# Design review: an antibody Fv against CutA

The target is the divalent-cation tolerance protein CutA from Archaeoglobus fulgidus.

Target sequence: MHNFIYITAPSLEEAERIAKRLLEKKLAACVNIFPIKSFFWWEGKIEAATEFAMIVKTRSEKFAEVRDEVKAMHSYTTPCICAIPIERGLKEFLDWIDETVE

Starting Fv: VH: EVQLVQSGAEVKKPGASVKVSCKASGYTFTSHAIHWVRQAPGQGLEWIGGIVIVFDLTYYRRKFQGRVTMTADTSTSTVYMELSSLRSEDTAVYYCARTSNFPDQKGDVFDYWGQGTLVTVSS VL: DVQVTQSPSSLSASVGDRVTITCRSSQSPPPFRQPIFISWYLHKPGKAPQLLIYDTSKRASGVPDRFSGSGSGTDFTLTISSLQPEDFATYYCLQNYNNQGTFGQGTKVEIK

Predicted complex (target, then binder):
């Protein structure tokens, strides 16, 4: 019924652009943004960077539309866009998502 | 109406510190990072570092790590850059610059710049 | 550490000339990070740098259409199609990657 969608972005400005677009299109009810430290393999080495994680709160059936909007805006060629199912949530919170998302 | 207004010129002796201010106006201060760039006489532009203000998160070029500190005061919409253990090669014009947020933007870019602050380090 | 090599370091040209400046990055980023986006700045003595081009090819507001940017991968170009008297300045490219900014060395465009 409902998903968190986990997205990472290279900057706060990009994360905010994406969040505002999803909210304006009523594809998300809420987006959290927070800094993360990322470690990744590249050219035989482990590199590090600071990124910004996003948790998009929406209905499960909105994943494809969210994915397509995010991919169009995102500066990465292959961005992280992953659905995490909400197994259980406070009823009033989940109802609010259903009322807010179109 | 976006403006970045920097503090005035400074003359310092080697070994001292300098603290340059950059006061922002005309936008939501916490929604844009502020970066610092310098130009020494006869040299090109050199990026020093930046601060993501809402998170108090700083990035410094490796060469300045340990000598530079960037801070922000949200009550006055002002960013500070402090450079310590000054040397004559730190003589430069220091600029603050705001990251842009154009609707079609993909990469990071600086759209507004302060007027520059000359820091002279001499004996 | 990303290195950005800009060429030429200087050039002499006349009003009306076509000017081309190149910028090369030492790093090819992975697909799960940003591709290289180059911004271009104009800098005159005593003034703050001015944004000309962002995202490799997009003109900033108020920038004349004689300025164009192009490139992909690691190789990028700023072109001034018909040089004007106000265009004599130093030009810098900038790459941001993994929270680090790197300027090219600069290209001084002088009157011939």
């Amino acid at each position: 019924m409902h998903n968190f969608i986990y997205i990472t972005a290279p900057s706060l400005e990009e994360a905010e652009r994406i969040a505002k677009r999803l909210l304006e299109k009523k594809l998300a009810a809420c987006v959290n943004i927070f800094p993360i430290k990322s470690f990744f393999w590249w050219e035989g080495k482990i590199e590090a960077a600071t990124e910004f994680a996003m948790i998009v709160k929406t209905r499960s059936e909105k994943f494809a539309e969210v994915r397509d909007e995010v991919k169009a805006m995102h500066s990465y060629t292959t961005p992280c866009i992953c659905a995490i199912p909400i197994e259980r949530g406070l009823k009033e919170f989940l109802d609010w998502i259903d009322e807010t998302v179109e | 109406e976006v403006q970045l207004v920097q503090s005035g010129a400074e003359v310092k002796k080697p070994g001292a510190s300098v603290k340059v201010s950059c006061k922002a106006s005309g936008y939501t201060f916490t929604s844009h990072a502020i970066h610092w760039v310098r130009q020494a006489p006869g040299q090109g532009l050199e990026w020093i570092g930046g601060i993501v203000i809402v998170f108090d998160l700083t990035y410094y070029r490796r060469k300045f790590q340990g000598r530079v500190t960037m801070t922000a005061d949200t009550s006055t919409s002002t960013v500070y850059m402090e450079l310590s253990s000054l040397r004559s090669e730190d003589t430069a014009v220091y600029y603050c610059a705001r990251t842009s947020n154009f609707p079609d933007q993909k990469g990071d870019v600086f759209d507004y710049w302060g007027q520059g602050t000359l820091v002279t380090v001499s004996s | 550490d990303v290195q950005v090599t800009q060429s030429p370091s200087s050039l002499s040209a006349s009003v009306g000339d076509r000017v081309t400046i190149t910028c090369r990055s030492s790093q090819s980023p992975p697909p799960f990070r940003q591709p290289i986006f180059i911004s271009w700045y104009l800098h005159k003595p005593g003034k703050a740098p001015q944004l000309l081009i962002y995202d490799t090819s997009k003109r900033a507001s108020g920038v004349p259409d004689r300025f164009s940017g192009s490139g992909s991968g690691t190789d990028f170009t700023l072109t001034i199609s018909s040089l004007q008297p106000e265009d004599f300045a130093t030009y810098y490219c900038l790459q941001n990657y993994n929270n680090q900014g790197t300027f090219g060395q600069g290209t001084k465009v002088e009157i011939k």

In the starting complex, the heavy chain meets the target helix carrying Leu12, Glu13 and Arg17, along with strand residues Pro35, Thr50 and Phe52. Light-chain CDR-L1 lies against the target's Phe40, Trp42 and Glu51 and its Ser75–Thr78 loop.

All structures and binding effects are computed, not measured, and may be mistaken. Numbering is sequential along each chain, and residues without a chain label belong to CutA. Each variant is built on the reference, the best design up to that point.

## 1. Heavy-chain D108G and light-chain F37H

Heavy-chain Asp108 only grazes Ser11, as light-chain Phe37 does Ser75. Scoring the pair suggests poorer binding, so the reference stands. Neither new residue holds a contact, and other side chains lose packing on Arg17, Met73 and Phe40. The original residues may support their loops, though the two effects cannot be separated.

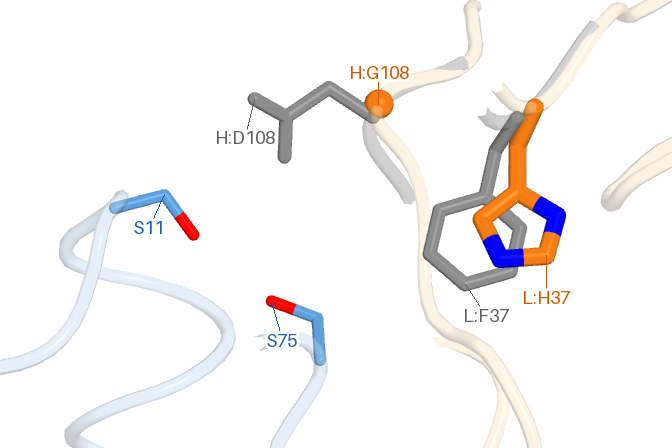
Heavy-chain D108G and light-chain F37H near Ser11 and Ser75, with old side chains gray, new ones orange and target residues blue. In every panel, a dashed line is a polar contact in that particular model; the description keeps to bonds found in a majority of the models.

## 2. Heavy-chain S31R and light-chain Q34D

Heavy-chain Ser31 brushes Glu13 and Glu16, while light-chain Gln34 rests against Pro10, Ser75 and Tyr76 and hydrogen-bonds to Ser75. With these mutations, predicted affinity holds, and neither is kept. The arginine forms a salt bridge with Glu16. The aspartate bonds to Thr77 but gives up the glutamine's contacts, so gains and losses may cancel.

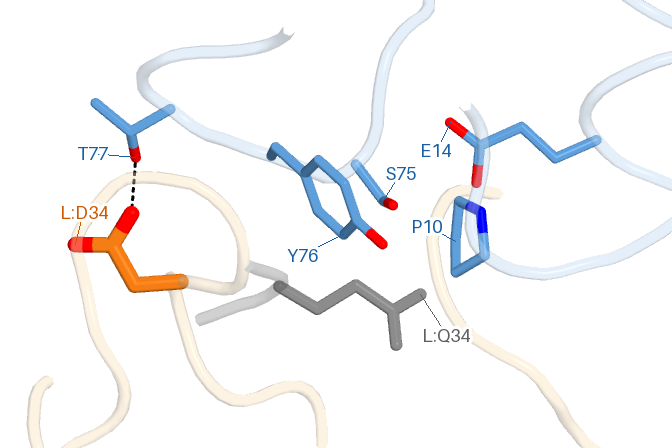
Light-chain Q34D with Pro10, Glu14, Ser75, Tyr76 and Thr77.

## 3. Light-chain P35L

Light-chain Pro35 makes marginal contact with Ser75, Tyr76 and Thr77. If P35L were made, modelled binding would probably be unchanged, so proline stays. Leucine has the backbone NH that proline lacks and bonds to the Ser75 backbone, which apparently adds little here.

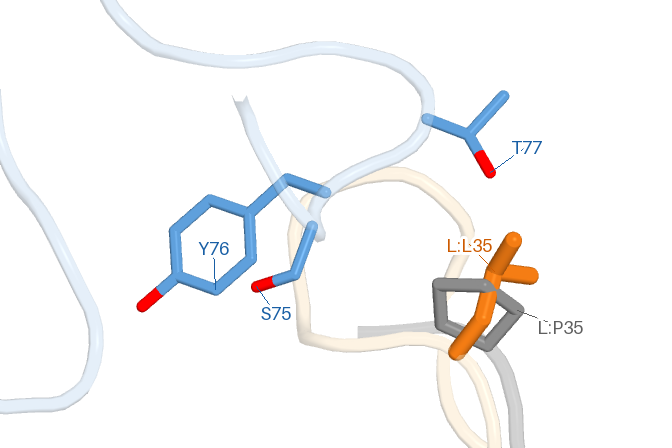
Light-chain P35L beside Ser75, Tyr76 and Thr77.

## 4. Heavy-chain T99K and F102W

Heavy-chain Thr99 hydrogen-bonds to Glu13, and heavy-chain Phe102 just reaches Arg17. Relative to the reference, the pair gives an equivalent predicted binder and is set aside. Tryptophan remains peripheral, while lysine lies against Glu13 and forms a salt bridge. The cost of desolvating the charges may offset their attraction.

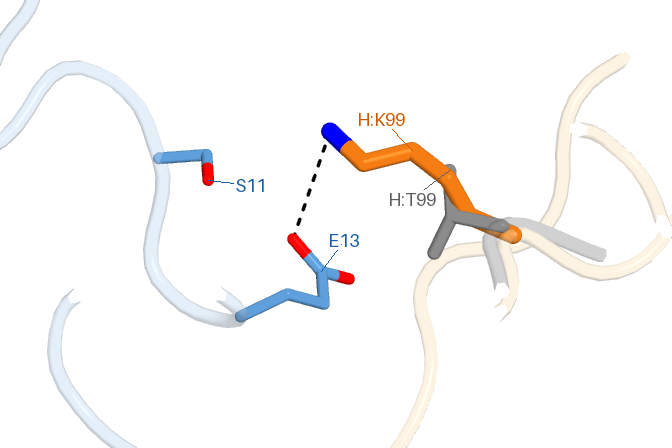
Heavy-chain T99K with Ser11 and Glu13.

## 5. Heavy-chain Q105D and light-chain P31S

Heavy-chain Gln105 meets Arg17 through packing and a backbone hydrogen bond. Light-chain Pro31 sits against Trp42 and pairs with the backbone of Thr77 and Thr78. Scoring suggests poorer binding, and both mutations are dropped. Aspartate adds a salt bridge to Arg17, but serine retains only a bond to Thr77. Losing proline's packing and rigidity plausibly outweighs the new charge pair, although neither mutation is tested alone.

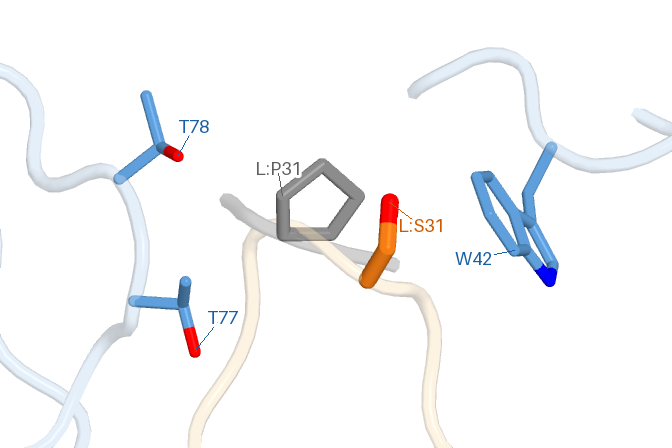
Light-chain P31S with Trp42, Thr77 and Thr78.

## 6. Heavy-chain T99V and light-chain P35Q

Heavy-chain Thr99 bonds to Glu13, and light-chain Pro35 skims Ser75 through Thr77. As a result of these mutations, predicted affinity increases, and this variant becomes the reference. Valine packs against Glu13, and heavy-chain Asn101 gains a bond to that residue's backbone. Glutamine makes the same Ser75 backbone bond that brings no clear benefit with leucine, hinting that valine matters more.

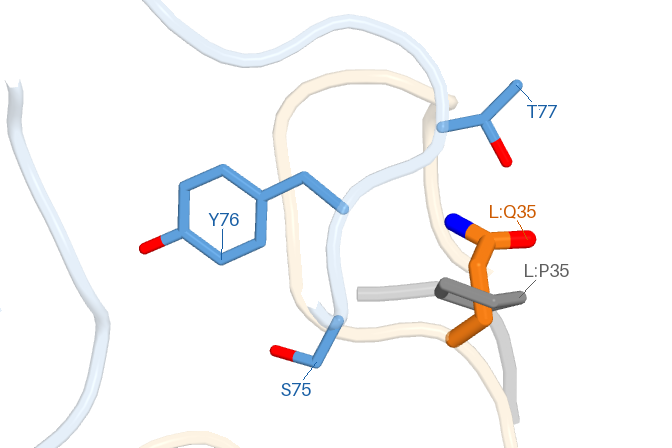
Light-chain P35Q beside Ser75, Tyr76 and Thr77.

## 7. Heavy-chain V99T

This reversion replaces heavy-chain Val99, which lies against Glu13, and leaves light-chain Gln35 in place. Binding would be expected to suffer, so valine stays. Threonine touches and hydrogen-bonds to Glu13, but heavy-chain Asn101 loses its packing and backbone bond there. The comparison isolates a benefit from valine, perhaps because a nonpolar group seats the neighboring loop better than a similarly sized hydroxyl.

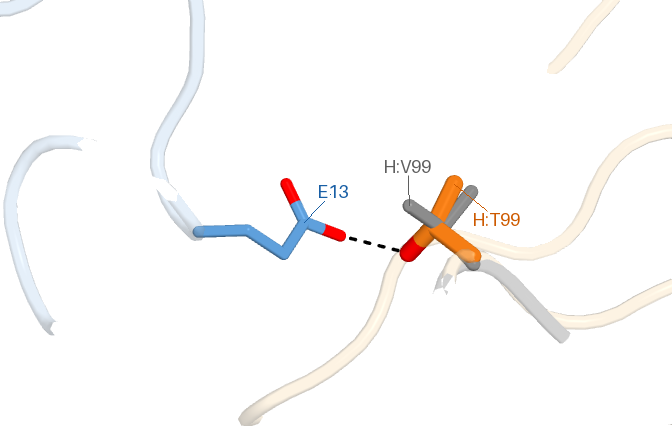
Heavy-chain V99T next to Glu13.

## 8. Light-chain P30Y and P31Q

Light-chain Pro30 rests on Trp42, and light-chain Pro31 pairs with the Thr77 and Thr78 backbone. Relative to the reference, this is a far poorer predicted binder, and it is discarded. Both new residues contact Trp42, with tyrosine also reaching Thr77 and glutamine bonding to Glu47. However, the original backbone pairing disappears and light-chain Phe32 leaves Trp42. Removing two adjacent prolines probably loosens and reshapes CDR-L1.

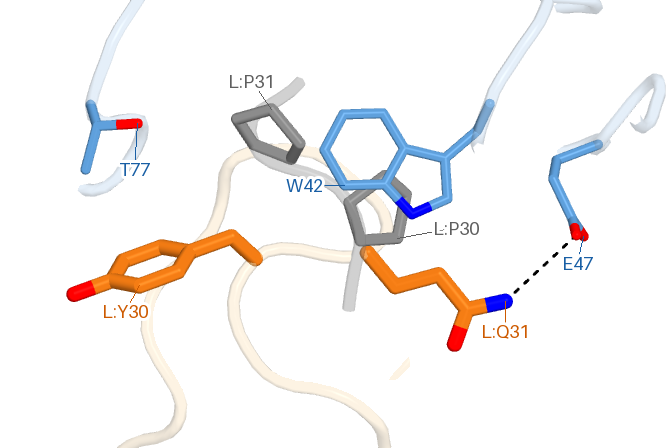
Light-chain P30Y and P31Q with Trp42, Glu47 and Thr77, the old binder overlaid on the new pose.

## 9. Heavy-chain V99N

Asparagine replaces heavy-chain Val99 at its contact with Glu13. Scoring V99N suggests poorer binding, and valine is retained. Like threonine, asparagine bonds to Glu13 while heavy-chain Asn101 loses both its contacts with that residue. A direct hydrogen bond from this position seems not to repay that loss.

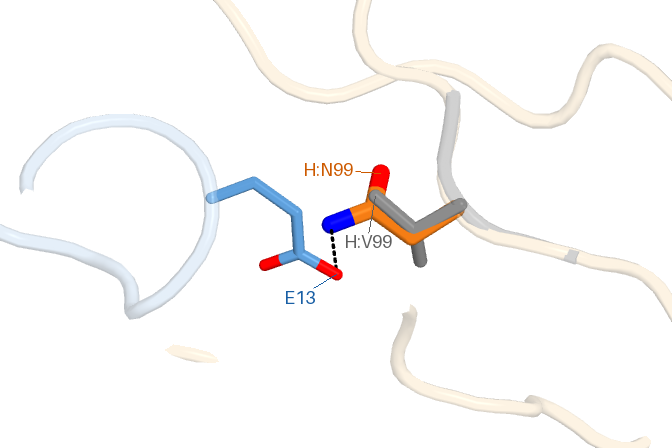
Heavy-chain V99N next to Glu13.

## 10. Heavy-chain Y59H

Heavy-chain Tyr59 has no persistent target contact in the current reference. After Y59H, computed affinity is about level, and the mutation is not adopted. Histidine touches Thr50, while heavy-chain Phe55 trades Leu12 for Phe34 and a bond to Ala72 is lost elsewhere. These shifts appear to balance.

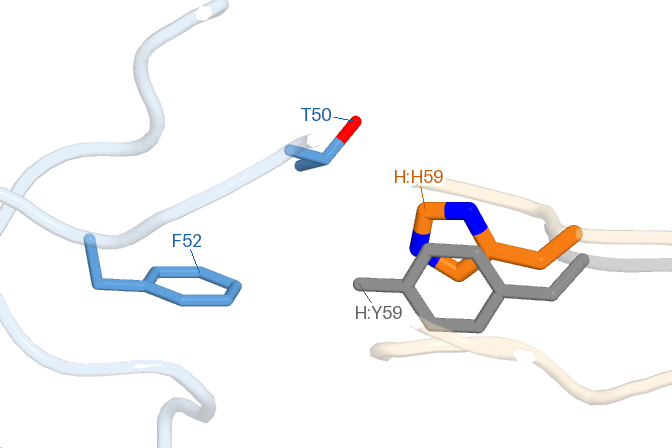
Heavy-chain Y59H with Thr50 and Phe52.

## 11. Heavy-chain I53P and light-chain G101A

Neither heavy-chain Ile53 in CDR-H2 nor light-chain Gly101 in CDR-L3 consistently touches CutA. With both mutations, binding would be expected to improve, making this the new reference. The new residues also stay off the target, and small packing shifts, including gains at Thr50, do not clearly explain the result. Both mutations restrict backbone freedom, so either may help preorganize its loop.

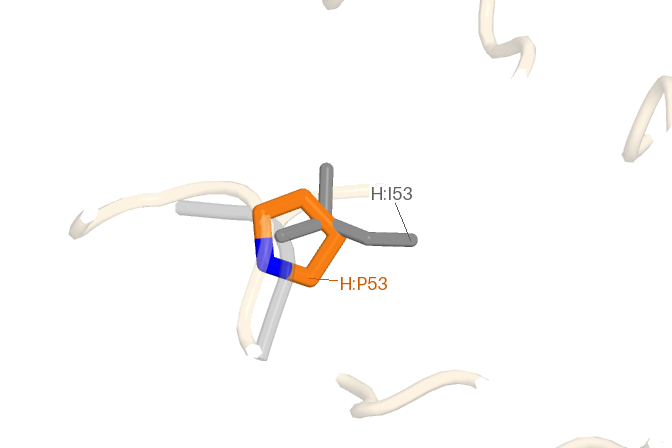
Heavy-chain I53P, with no target residue near enough to draw.

## 12. Heavy-chain F55V

Heavy-chain Phe55 lies against the target's Pro35 and Phe52. Relative to the reference, F55V makes a poorer predicted binder and is rejected. Valine scarcely reaches Phe52, and several CDR-H3 contacts also lapse. It is probably too short to cover this hydrophobic patch.

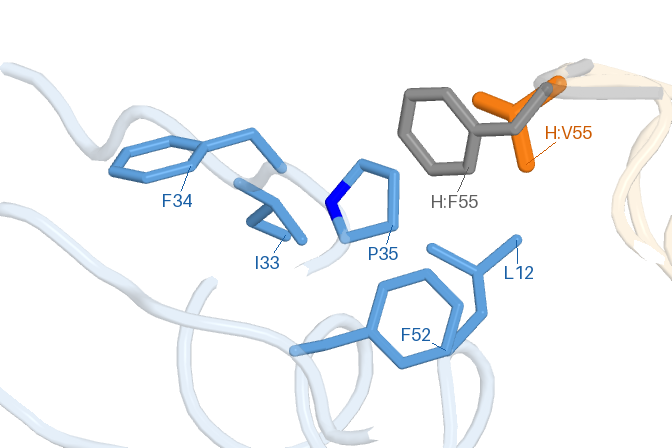
Heavy-chain F55V with the target's Leu12, Ile33, Phe34, Pro35 and Phe52.

## 13. Light-chain Q35H

Light-chain Gln35 bonds backbone to backbone with Ser75. Scoring Q35H suggests weaker binding, so glutamine stays. Histidine loses that bond and leans on Thr77, and light-chain Pro31 loses its pairing with the Thr77 and Thr78 backbone. Since proline and leucine fare alike despite differing in the Ser75 bond, the wider loop disturbance is the likelier cause.

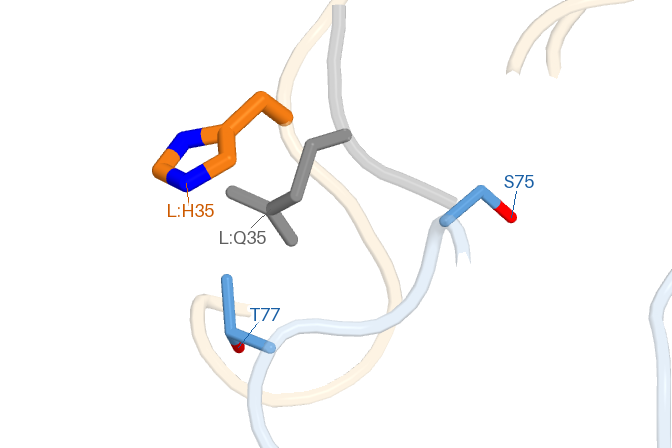
Light-chain Q35H with Ser75 and Thr77.

## 14. Light-chain F32Y

Light-chain Phe32 nestles against Phe40 and Trp42. Following F32Y, predicted affinity holds, and the reference is unchanged. Tyrosine exchanges that aromatic packing for a hydrogen bond to the Trp41 backbone, apparently an even trade.

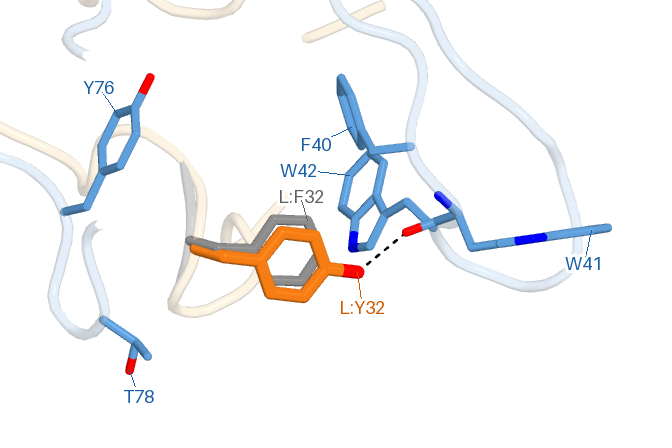
Light-chain F32Y with Phe40, Trp41, Trp42, Tyr76 and Thr78.

## 15. Heavy-chain A33S

Heavy-chain Ala33 bonds to Glu13 through its own backbone. If A33S were made, modelled binding would probably improve, and the mutation is kept. Serine preserves that bond and adds another from its hydroxyl, with no contact changes elsewhere. A small donor already held beside the carboxylate likely gains this bond at little cost.

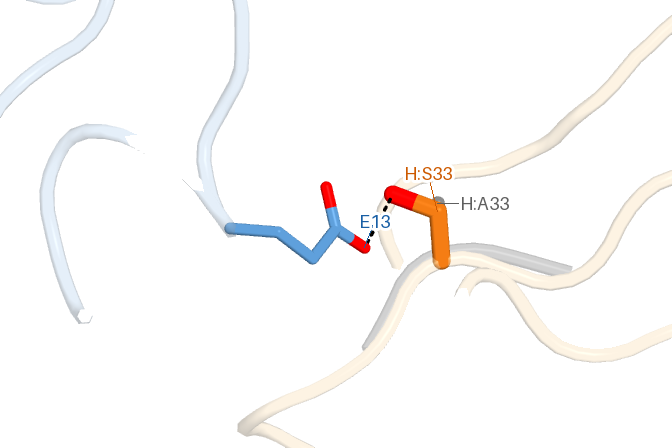
Heavy-chain A33S next to Glu13.

## The resulting design

Variant 15 is the best overall. It carries heavy-chain A33S, I53P and T99V with light-chain P35Q and G101A. Its predicted binding is far better than that of the starting Fv, and its interface is modelled with confidence.

Final Fv: VH: EVQLVQSGAEVKKPGASVKVSCKASGYTFTSHSIHWVRQAPGQGLEWIGGIVPVFDLTYYRRKFQGRVTMTADTSTSTVYMELSSLRSEDTAVYYCARVSNFPDQKGDVFDYWGQGTLVTVSS VL: DVQVTQSPSSLSASVGDRVTITCRSSQSPPPFRQQIFISWYLHKPGKAPQLLIYDTSKRASGVPDRFSGSGSGTDFTLTISSLQPEDFATYYCLQNYNNQATFGQGTKVEIK

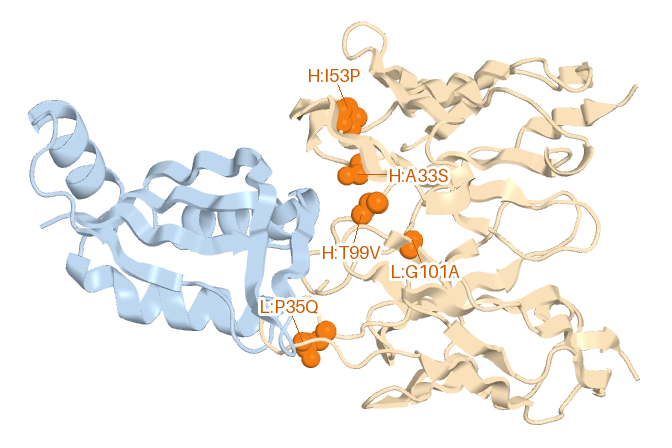
The whole final complex, with CutA pale blue, the Fv pale orange and side chains that differ from the start as orange spheres.

## What CutA wants from a binder

Around Glu13, the predictions favor a small hydrogen-bond donor at heavy-chain position 33 and nonpolar valine, over threonine or asparagine, at heavy-chain position 99. Heavy-chain Asn101 then spans Glu13 and Arg17. The target's Phe34, Pro35 and Phe52 patch appears to suit a large aromatic residue at heavy-chain position 55.

On the light chain, they favor keeping the prolines at positions 30 and 31, next to Trp42 and the Thr77–Thr78 backbone. Light-chain position 32 accepts phenylalanine or tyrosine, and position 35 does better with glutamine than histidine. Light-chain Arg33 pairs with Glu51, though its contribution is untested.

The predictions argue against replacing that proline pair, shrinking heavy-chain Phe55, or assuming that lightly contacting residues are dispensable. None of the variants that add a salt bridge improves predicted binding, although each carries a second mutation. Overall, they appear to favor close packing and well-held loops over additional charge pairs.